User: How can an antibody grip a site where exposed hydrophobic side chains lie among many charged ones? The target is a helix-turn-helix transcriptional regulator from Staphylococcaceae, and the binder is an Fv, numbered sequentially along each chain.

Target: MTELTLKEWRSRRNLTQPELAKRVGISPSTYNIWENNPEIIKPKDAFKIAKALMVSIDEIIFLKEESYFKYVLVEDKEKVAT

Starting Fv: VH: EVQLVESGGGLVQPGKSLKLSCEASGFDFEIYTMHWVRQAPGRGLESVAYITADGETTKYADAVKGRFTVSRDNAKNLLFLQMNILKSEDTAMYYCARSLRAFHYWGQGTMVTVSS VL: DIQMTQSPSSLPASLGDRVTINCQASQDIGNRLNWYQQKPGKAPKLLIYYNEPADDGVPSRFSGSGSGRDSSFTISSLESEDIGSYYCQQGKDRPYTFGPGTKLEIK

Modelled complex:
């Protein structure tokens, strides 16, 4: 199973919190809050993190529920709604 | 829009090799686990192989282990399936598919027929 | 791997009928169950994911339900365009596995 926490994925990529925060485009303090409270991360930001880590969003353990596909649906609807 | 286009299918003799390609467009290919799913004529769907977004993990159905190799080129948005030592039971439509716990997007498939 | 079974394998039905297809997993998958429709000669199309419509284009007559090991897919009133094969797929663990399929035919 390749599902890992944000901290575990970040460590696998050999990144510090400030380095990953820079790739995502947020402050290190914001990233630290998100890494410790991943349930508050909004879908668009979750996709930015997944891109910075080069992993699929469903391989990151930060949702306890079946809502991974809601991220995909929200992203698609926002592209259409422009 | 999201598009997946498979190619490389055809008629081949048992024991021969074939390499399938899937060209992806309309999404960030590099952040998705990609899959090959096949369907023998008149039969159901069978997962064949997958490869994680970073290419570090691959998995195969038991029926194809040791004979098939999945790979990807994220710079070119390409997914590959190298099929060696083909058998008649490998005859199927081969689909490229993108997953996030479900297969939201599929190609139209490429047909592989293994026959004398 | 999580094994999936599906019943019935073939389902003849009349227009307007309520149609139900059942799917069972070899272990608890919660509500992580998806349904696909496949027309002859076409790739499968995701209709239901995690018991919800996959997008706004899925007709309201299609629904999914279930939890644990047992799930079902319902067409409330069968229409002629619903002819095809239907597959369930568990979304809990890779490899994502499919049920053997149900061929839906109009009498």

Expert: It has to cover nonpolar surface while leaving charges paired or solvated. All structures and outcomes here are computed predictions, with no experimental measurement behind them.

User: What happens with heavy p.Asp28Gly and p.Asp54Tyr plus light p.Tyr50Glu?

Expert: This mutant ranks better and becomes the parent sequence. Heavy position 54 trades a salt bridge with target Arg13 for packing against target Met54, a plausible partner for an aromatic ring. Heavy Gly28 gives up the bridge to target Lys51, and light Glu50 loses packing against target Glu66 and Phe69. No single substitution can take the credit.

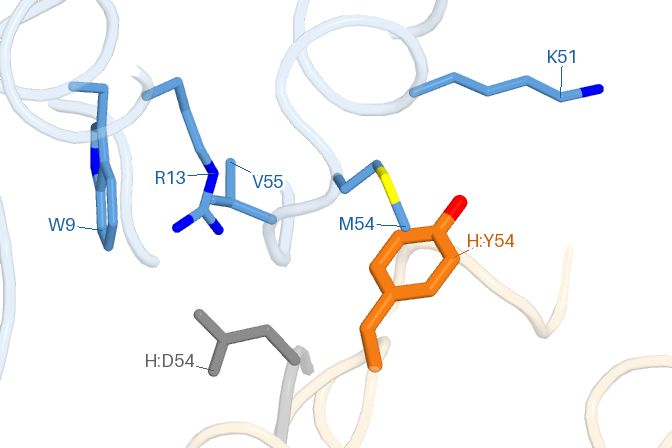
Heavy p.Asp54Tyr, old side chain gray and new orange, with target Arg13, Met54 and Val55 in blue. Dashes in these pictures mark polar contacts in a single prediction; the text goes by what most predictions agree on, which may be fewer bonds.

User: And heavy p.Gly26Ile and p.Ile31Thr with light p.Arg94Leu?

Expert: That scores far below the parent sequence. Heavy Thr31 loses isoleucine's contact with target Phe47, and light Leu94 cannot keep the salt bridge to target Asp58. Either loss could matter, whereas heavy position 26 has no stable contact before or after.

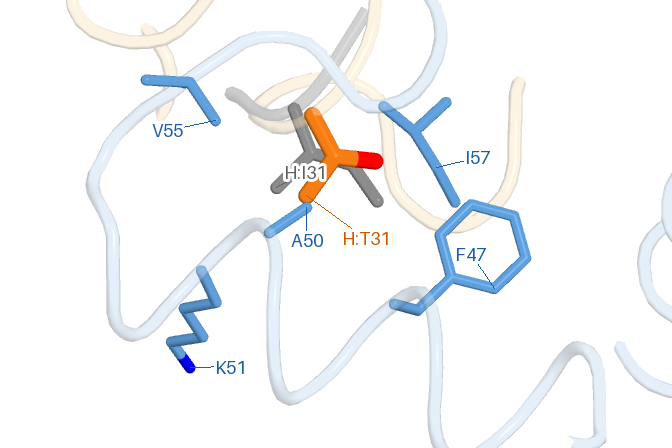
Heavy p.Ile31Thr with target Phe47, Ala50 and Lys51.

User: What about heavy p.Gly28Asp and p.Leu100Tyr with light p.Glu52Lys?

Expert: The predicted effect is positive, and all three enter the parent sequence. Heavy Asp28 restores the bridge to target Lys51. Heavy Tyr100 still touches target Asp58 and Val72 but exchanges Phe69 and Leu73 for Ile57 and Tyr68, a patch its ring may fill better. Light Lys52 loses a bridge to target Lys70.

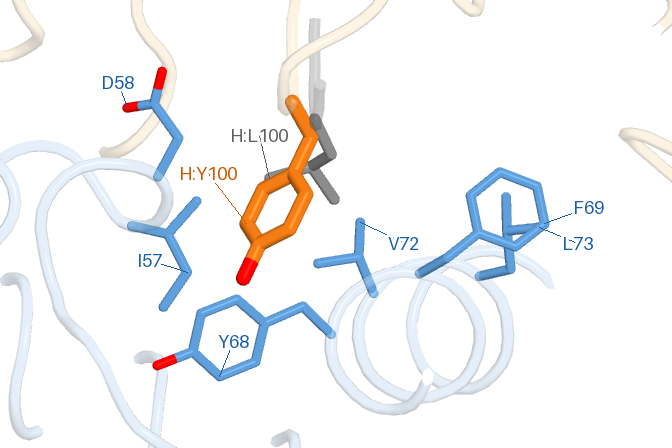
Heavy p.Leu100Tyr with target Ile57, Asp58, Tyr68 and Val72.

User: Heavy p.Tyr32Phe with light p.Glu50Arg and p.Arg94Lys?

Expert: The combination is predicted to be neutral and is not kept. Heavy Phe32 preserves packing against target Ile57 without the hydroxyl. Light Arg50 replaces an acid near target Glu65 and pairs with target Glu66, while light Lys94 holds target Asp58 but releases Glu59. These changes may cancel.

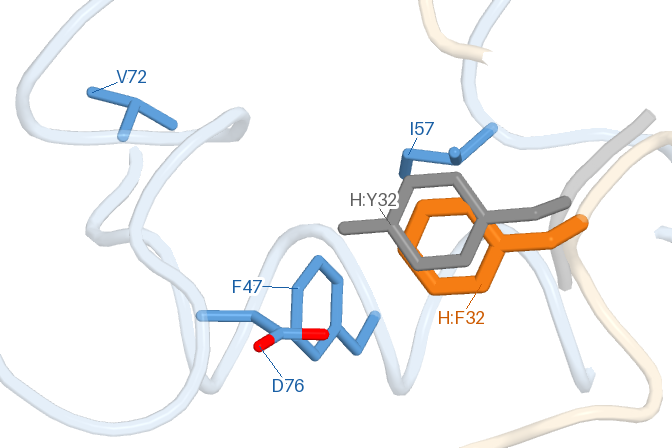
Heavy p.Tyr32Phe with target Phe47 and Ile57.

User: How do heavy p.Asp28Gln, p.Tyr32Leu and p.Glu56Tyr fare?

Expert: They rank far lower, so the parent sequence stays. Heavy Gln28 and Tyr56 lose bridges to target Lys51 and Arg13, respectively, although the tyrosine reaches target Met54 and Val55. Heavy Leu32 only grazes target Ile57, and the antibody shifts position.

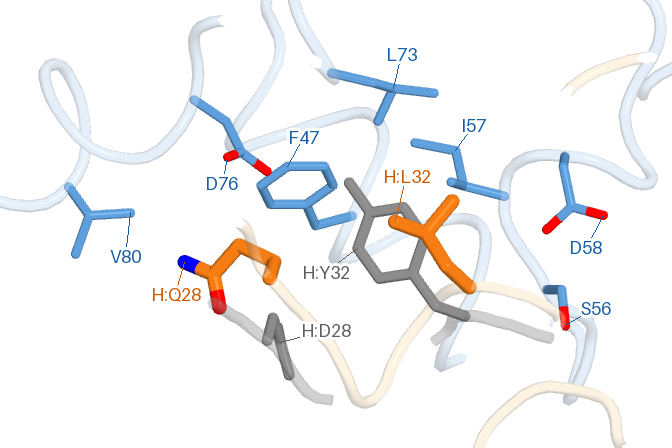
Heavy p.Tyr32Leu and p.Asp28Gln with target Ser56, Ile57 and Asp76.

User: Heavy p.Ile31Leu, p.Tyr54Asn and p.Tyr100Leu?

Expert: This set is predicted to be strongly deleterious. Heavy Leu31 loses target Ala50 and the backbone hydrogen bond to target Ile57, suggesting that side-chain shape matters here. Heavy Asn54 replaces ring packing with a hydrogen bond to the backbone of target Met54. Heavy Leu100 retains the tyrosine's partners.

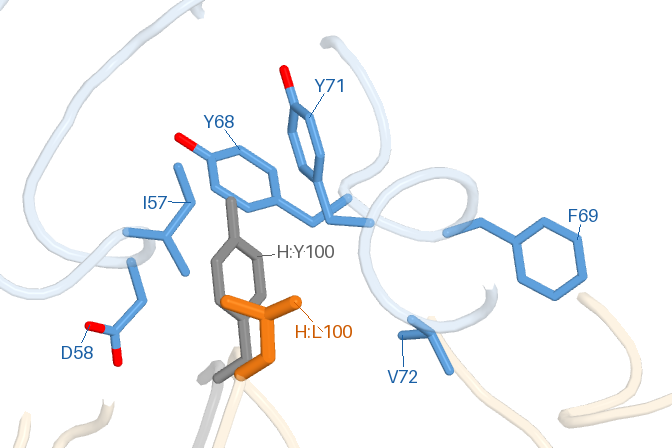
Heavy p.Tyr100Leu with target Ile57, Tyr68 and Val72.

User: What of heavy p.Tyr32Ile with light p.Arg32Tyr and p.Ala54Val?

Expert: The mutant ranks worse. Heavy Ile32 scarcely reaches target Ile57, and light Tyr32 forfeits salt bridges to target Glu3 and Glu65, acids that probably favor a cation. Light position 54 has little contact to lose.

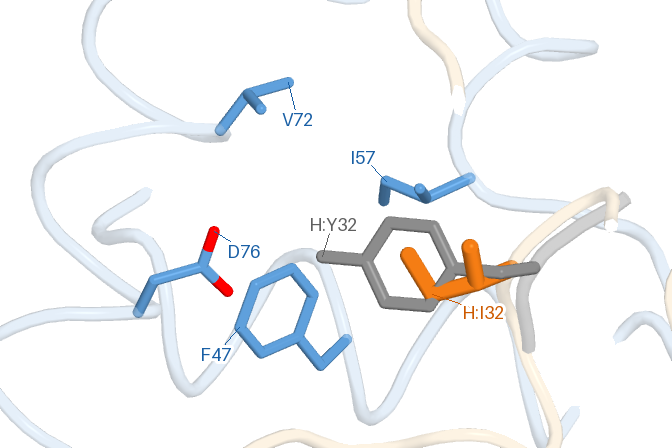
Heavy p.Tyr32Ile with target Phe47 and Ile57.

User: Heavy p.Ala53Gly with light p.Ala54Ser and p.Asp93Glu?

Expert: It ranks level with the parent sequence, which is retained. Heavy Gly53 loses packing against target Ser56 but keeps their hydrogen bond, which uses the binder's backbone. Both light substitutions remove only marginal contacts.

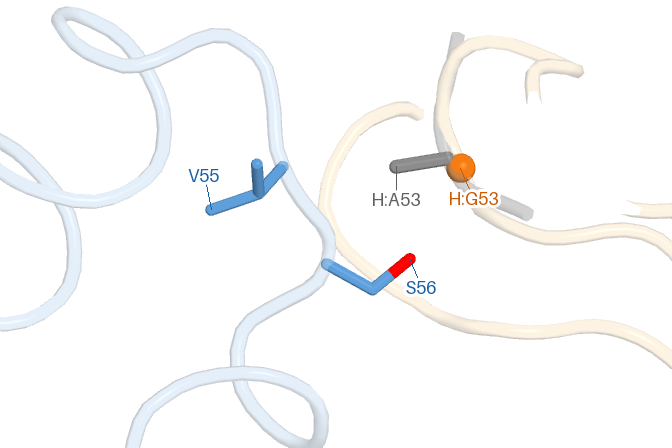
Heavy p.Ala53Gly with target Val55 and Ser56.

User: And heavy p.Tyr54Gly and p.Tyr100Asn with light p.Arg94Lys?

Expert: The predicted effect is strongly negative. Heavy Gly54 has no side chain to cover target Met54 and Val55. Heavy Asn100 hydrogen-bonds to target Tyr68 but leaves Ile57 and Asp58, and light Lys94 loses target Glu59. That lysine also occurs in a neutral mutant, so the missing rings are likelier causes.

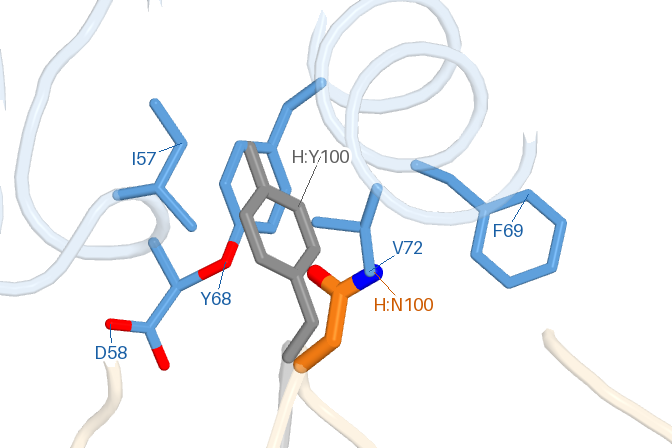
Heavy p.Tyr100Asn with target Ile57, Asp58 and Tyr68.

User: Heavy p.Ile31Val, p.Tyr54Ser and p.Tyr100Phe?

Expert: Together they score below the parent sequence. Heavy Val31 and Phe100 keep the same partners, while heavy Ser54 touches target Met54 but no longer Val55. Reduced nonpolar coverage may be the cost.

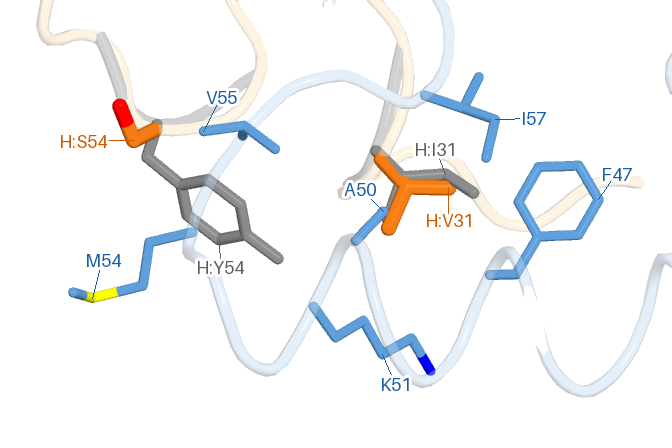
Heavy p.Ile31Val and p.Tyr54Ser with target Phe47, Met54 and Val55.

User: What follows from heavy p.Phe27Glu with light p.Arg32Lys and p.Tyr49Phe?

Expert: The mutant ranks lower. Light Lys32 loses the bridges to target Glu3 and Glu65 despite its charge, perhaps lacking arginine's reach. Light Phe49 still rests against target Phe69, and heavy Glu27 loses only glancing contacts. The pose also moves, and heavy Arg98 parts from target Asp76.

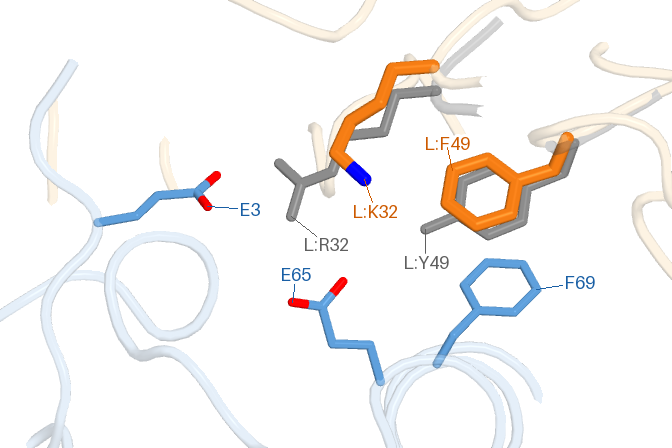
Light p.Tyr49Phe and p.Arg32Lys with target Glu3, Glu65 and Phe69.

User: Heavy p.Ile31Thr, p.Tyr54Thr and p.Arg101Leu?

Expert: These score far below the parent sequence. Heavy Thr31 loses target Ala50, heavy Thr54 loses target Val55, and heavy Leu101 loses target Tyr68. Thinner packing in several places probably adds up.

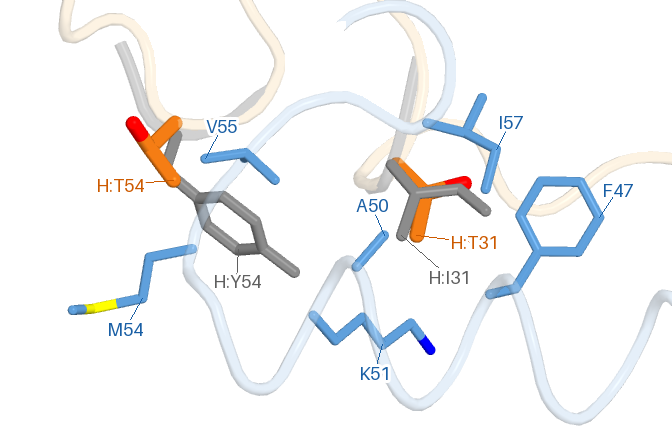
Heavy p.Ile31Thr and p.Tyr54Thr with target Ala50, Met54 and Val55.

User: How about heavy p.Tyr32Leu and p.Tyr54Gly with light p.Tyr96Phe?

Expert: That is predicted to be deleterious. Removing the two heavy-chain rings sacrifices their packing against target Ile57, Met54 and Val55. The antibody shifts, and heavy Arg98 loses its bridge to target Asp76. Light position 96 remains peripheral.

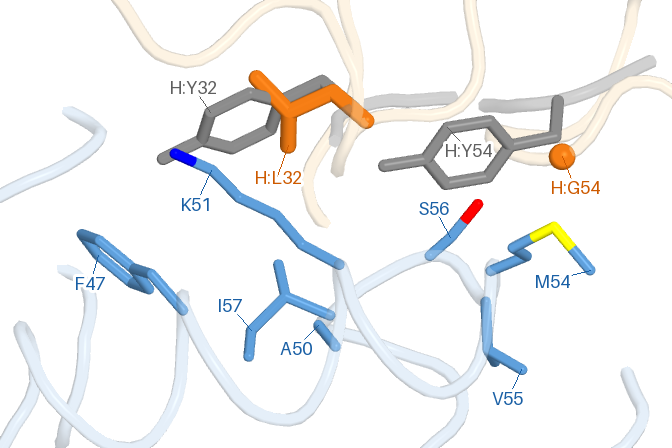
Heavy p.Tyr32Leu and p.Tyr54Gly with target Met54, Val55 and Ile57.

User: Heavy p.Tyr54Trp and p.Glu56Ser with light p.Lys52Gly?

Expert: The predicted effect is negative. Heavy Trp54 keeps target Met54 and Val55 and adds Lys51, but heavy Ser56 loses the bridge to target Arg13. Light Gly52 drops a faint contact with target Glu66. The lost bridge is a plausible cause, though tryptophan's bulk may contribute.

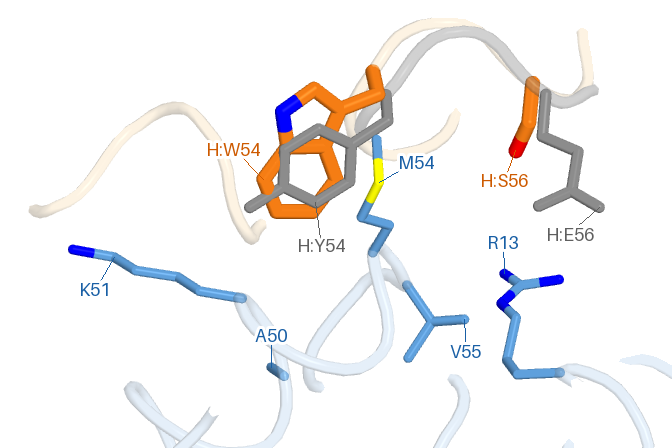
Heavy p.Tyr54Trp and p.Glu56Ser with target Arg13, Lys51 and Met54.

User: And heavy p.Thr52Ser with light p.Tyr49Trp and p.Arg94Ile?

Expert: This mutant ranks far worse. Light Ile94 touches target Met1 but abandons the bridges to target Asp58 and Glu59, probably leaving those acids poorly compensated. Light Trp49 adds contact with target Glu66, and heavy Ser52 stays marginal.

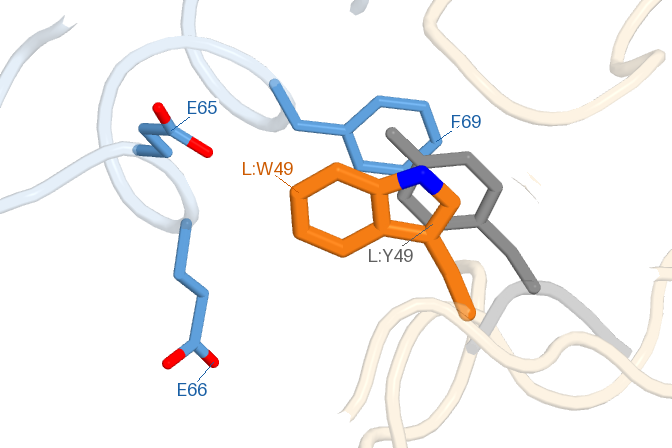
Light p.Tyr49Trp with target Glu65, Glu66 and Phe69.

User: Heavy p.Glu30Asp, p.Tyr54Ser and p.Tyr100Phe?

Expert: They rank lower than the parent sequence. The shorter heavy Asp30 hardly reaches target Lys51, and heavy Ser54 only brushes target Met54, again suggesting lost coverage. Heavy Phe100 exchanges target Asp58 for Tyr71.

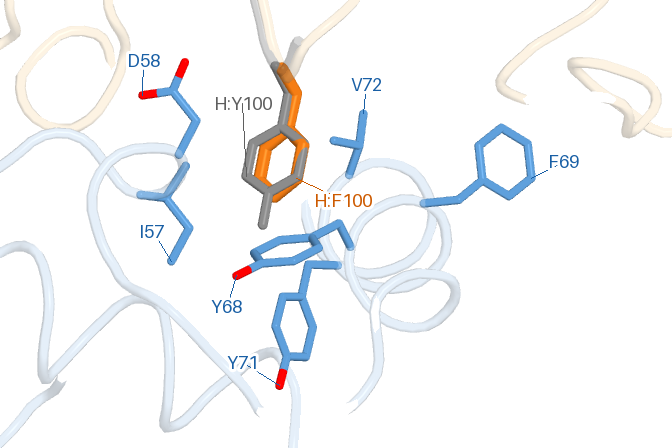
Heavy p.Tyr100Phe with target Asp58, Tyr68 and Tyr71.

User: Which design ranks highest overall?

Expert: The third mutant, which scores far above the start and has a moderately confident predicted interface. Its net substitutions are heavy p.Asp54Tyr and p.Leu100Tyr with light p.Tyr50Glu and p.Glu52Lys.

Its sequence: VH: EVQLVESGGGLVQPGKSLKLSCEASGFDFEIYTMHWVRQAPGRGLESVAYITAYGETTKYADAVKGRFTVSRDNAKNLLFLQMNILKSEDTAMYYCARSYRAFHYWGQGTMVTVSS VL: DIQMTQSPSSLPASLGDRVTINCQASQDIGNRLNWYQQKPGKAPKLLIYENKPADDGVPSRFSGSGSGRDSSFTISSLESEDIGSYYCQQGKDRPYTFGPGTKLEIK

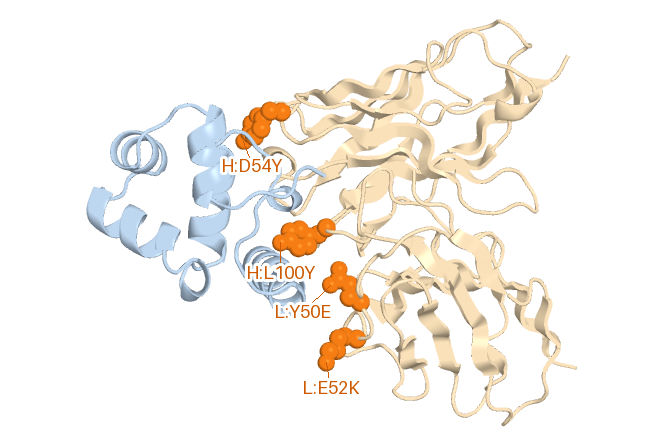
The whole complex, target pale blue and binder pale orange, with side chains that differ from the start as orange spheres.

User: What does this target want from a binder?

Expert: Since substitutions come in groups, each preference is an inference. The predictions favor heavy Ile31 against target Phe47, Ala50 and Lys51, along with aromatic rings: heavy Tyr32 or Phe32 on target Ile57, heavy Tyr54 on target Met54 and Val55, and heavy Tyr100 among target Ile57, Tyr68 and Val72.

Around that packing, they favor complementary charges: heavy Asp28, Glu56 and Arg98 opposite target Lys51, Arg13 and Asp76, respectively, light Arg32 at target Glu3 and Glu65, and light Arg94 at target Asp58 and Glu59. They disfavor threonine at heavy 31, aliphatic residues at heavy 32, small residues at heavy 54, losing the acid at heavy 56, and hydrophobic replacements at light 94.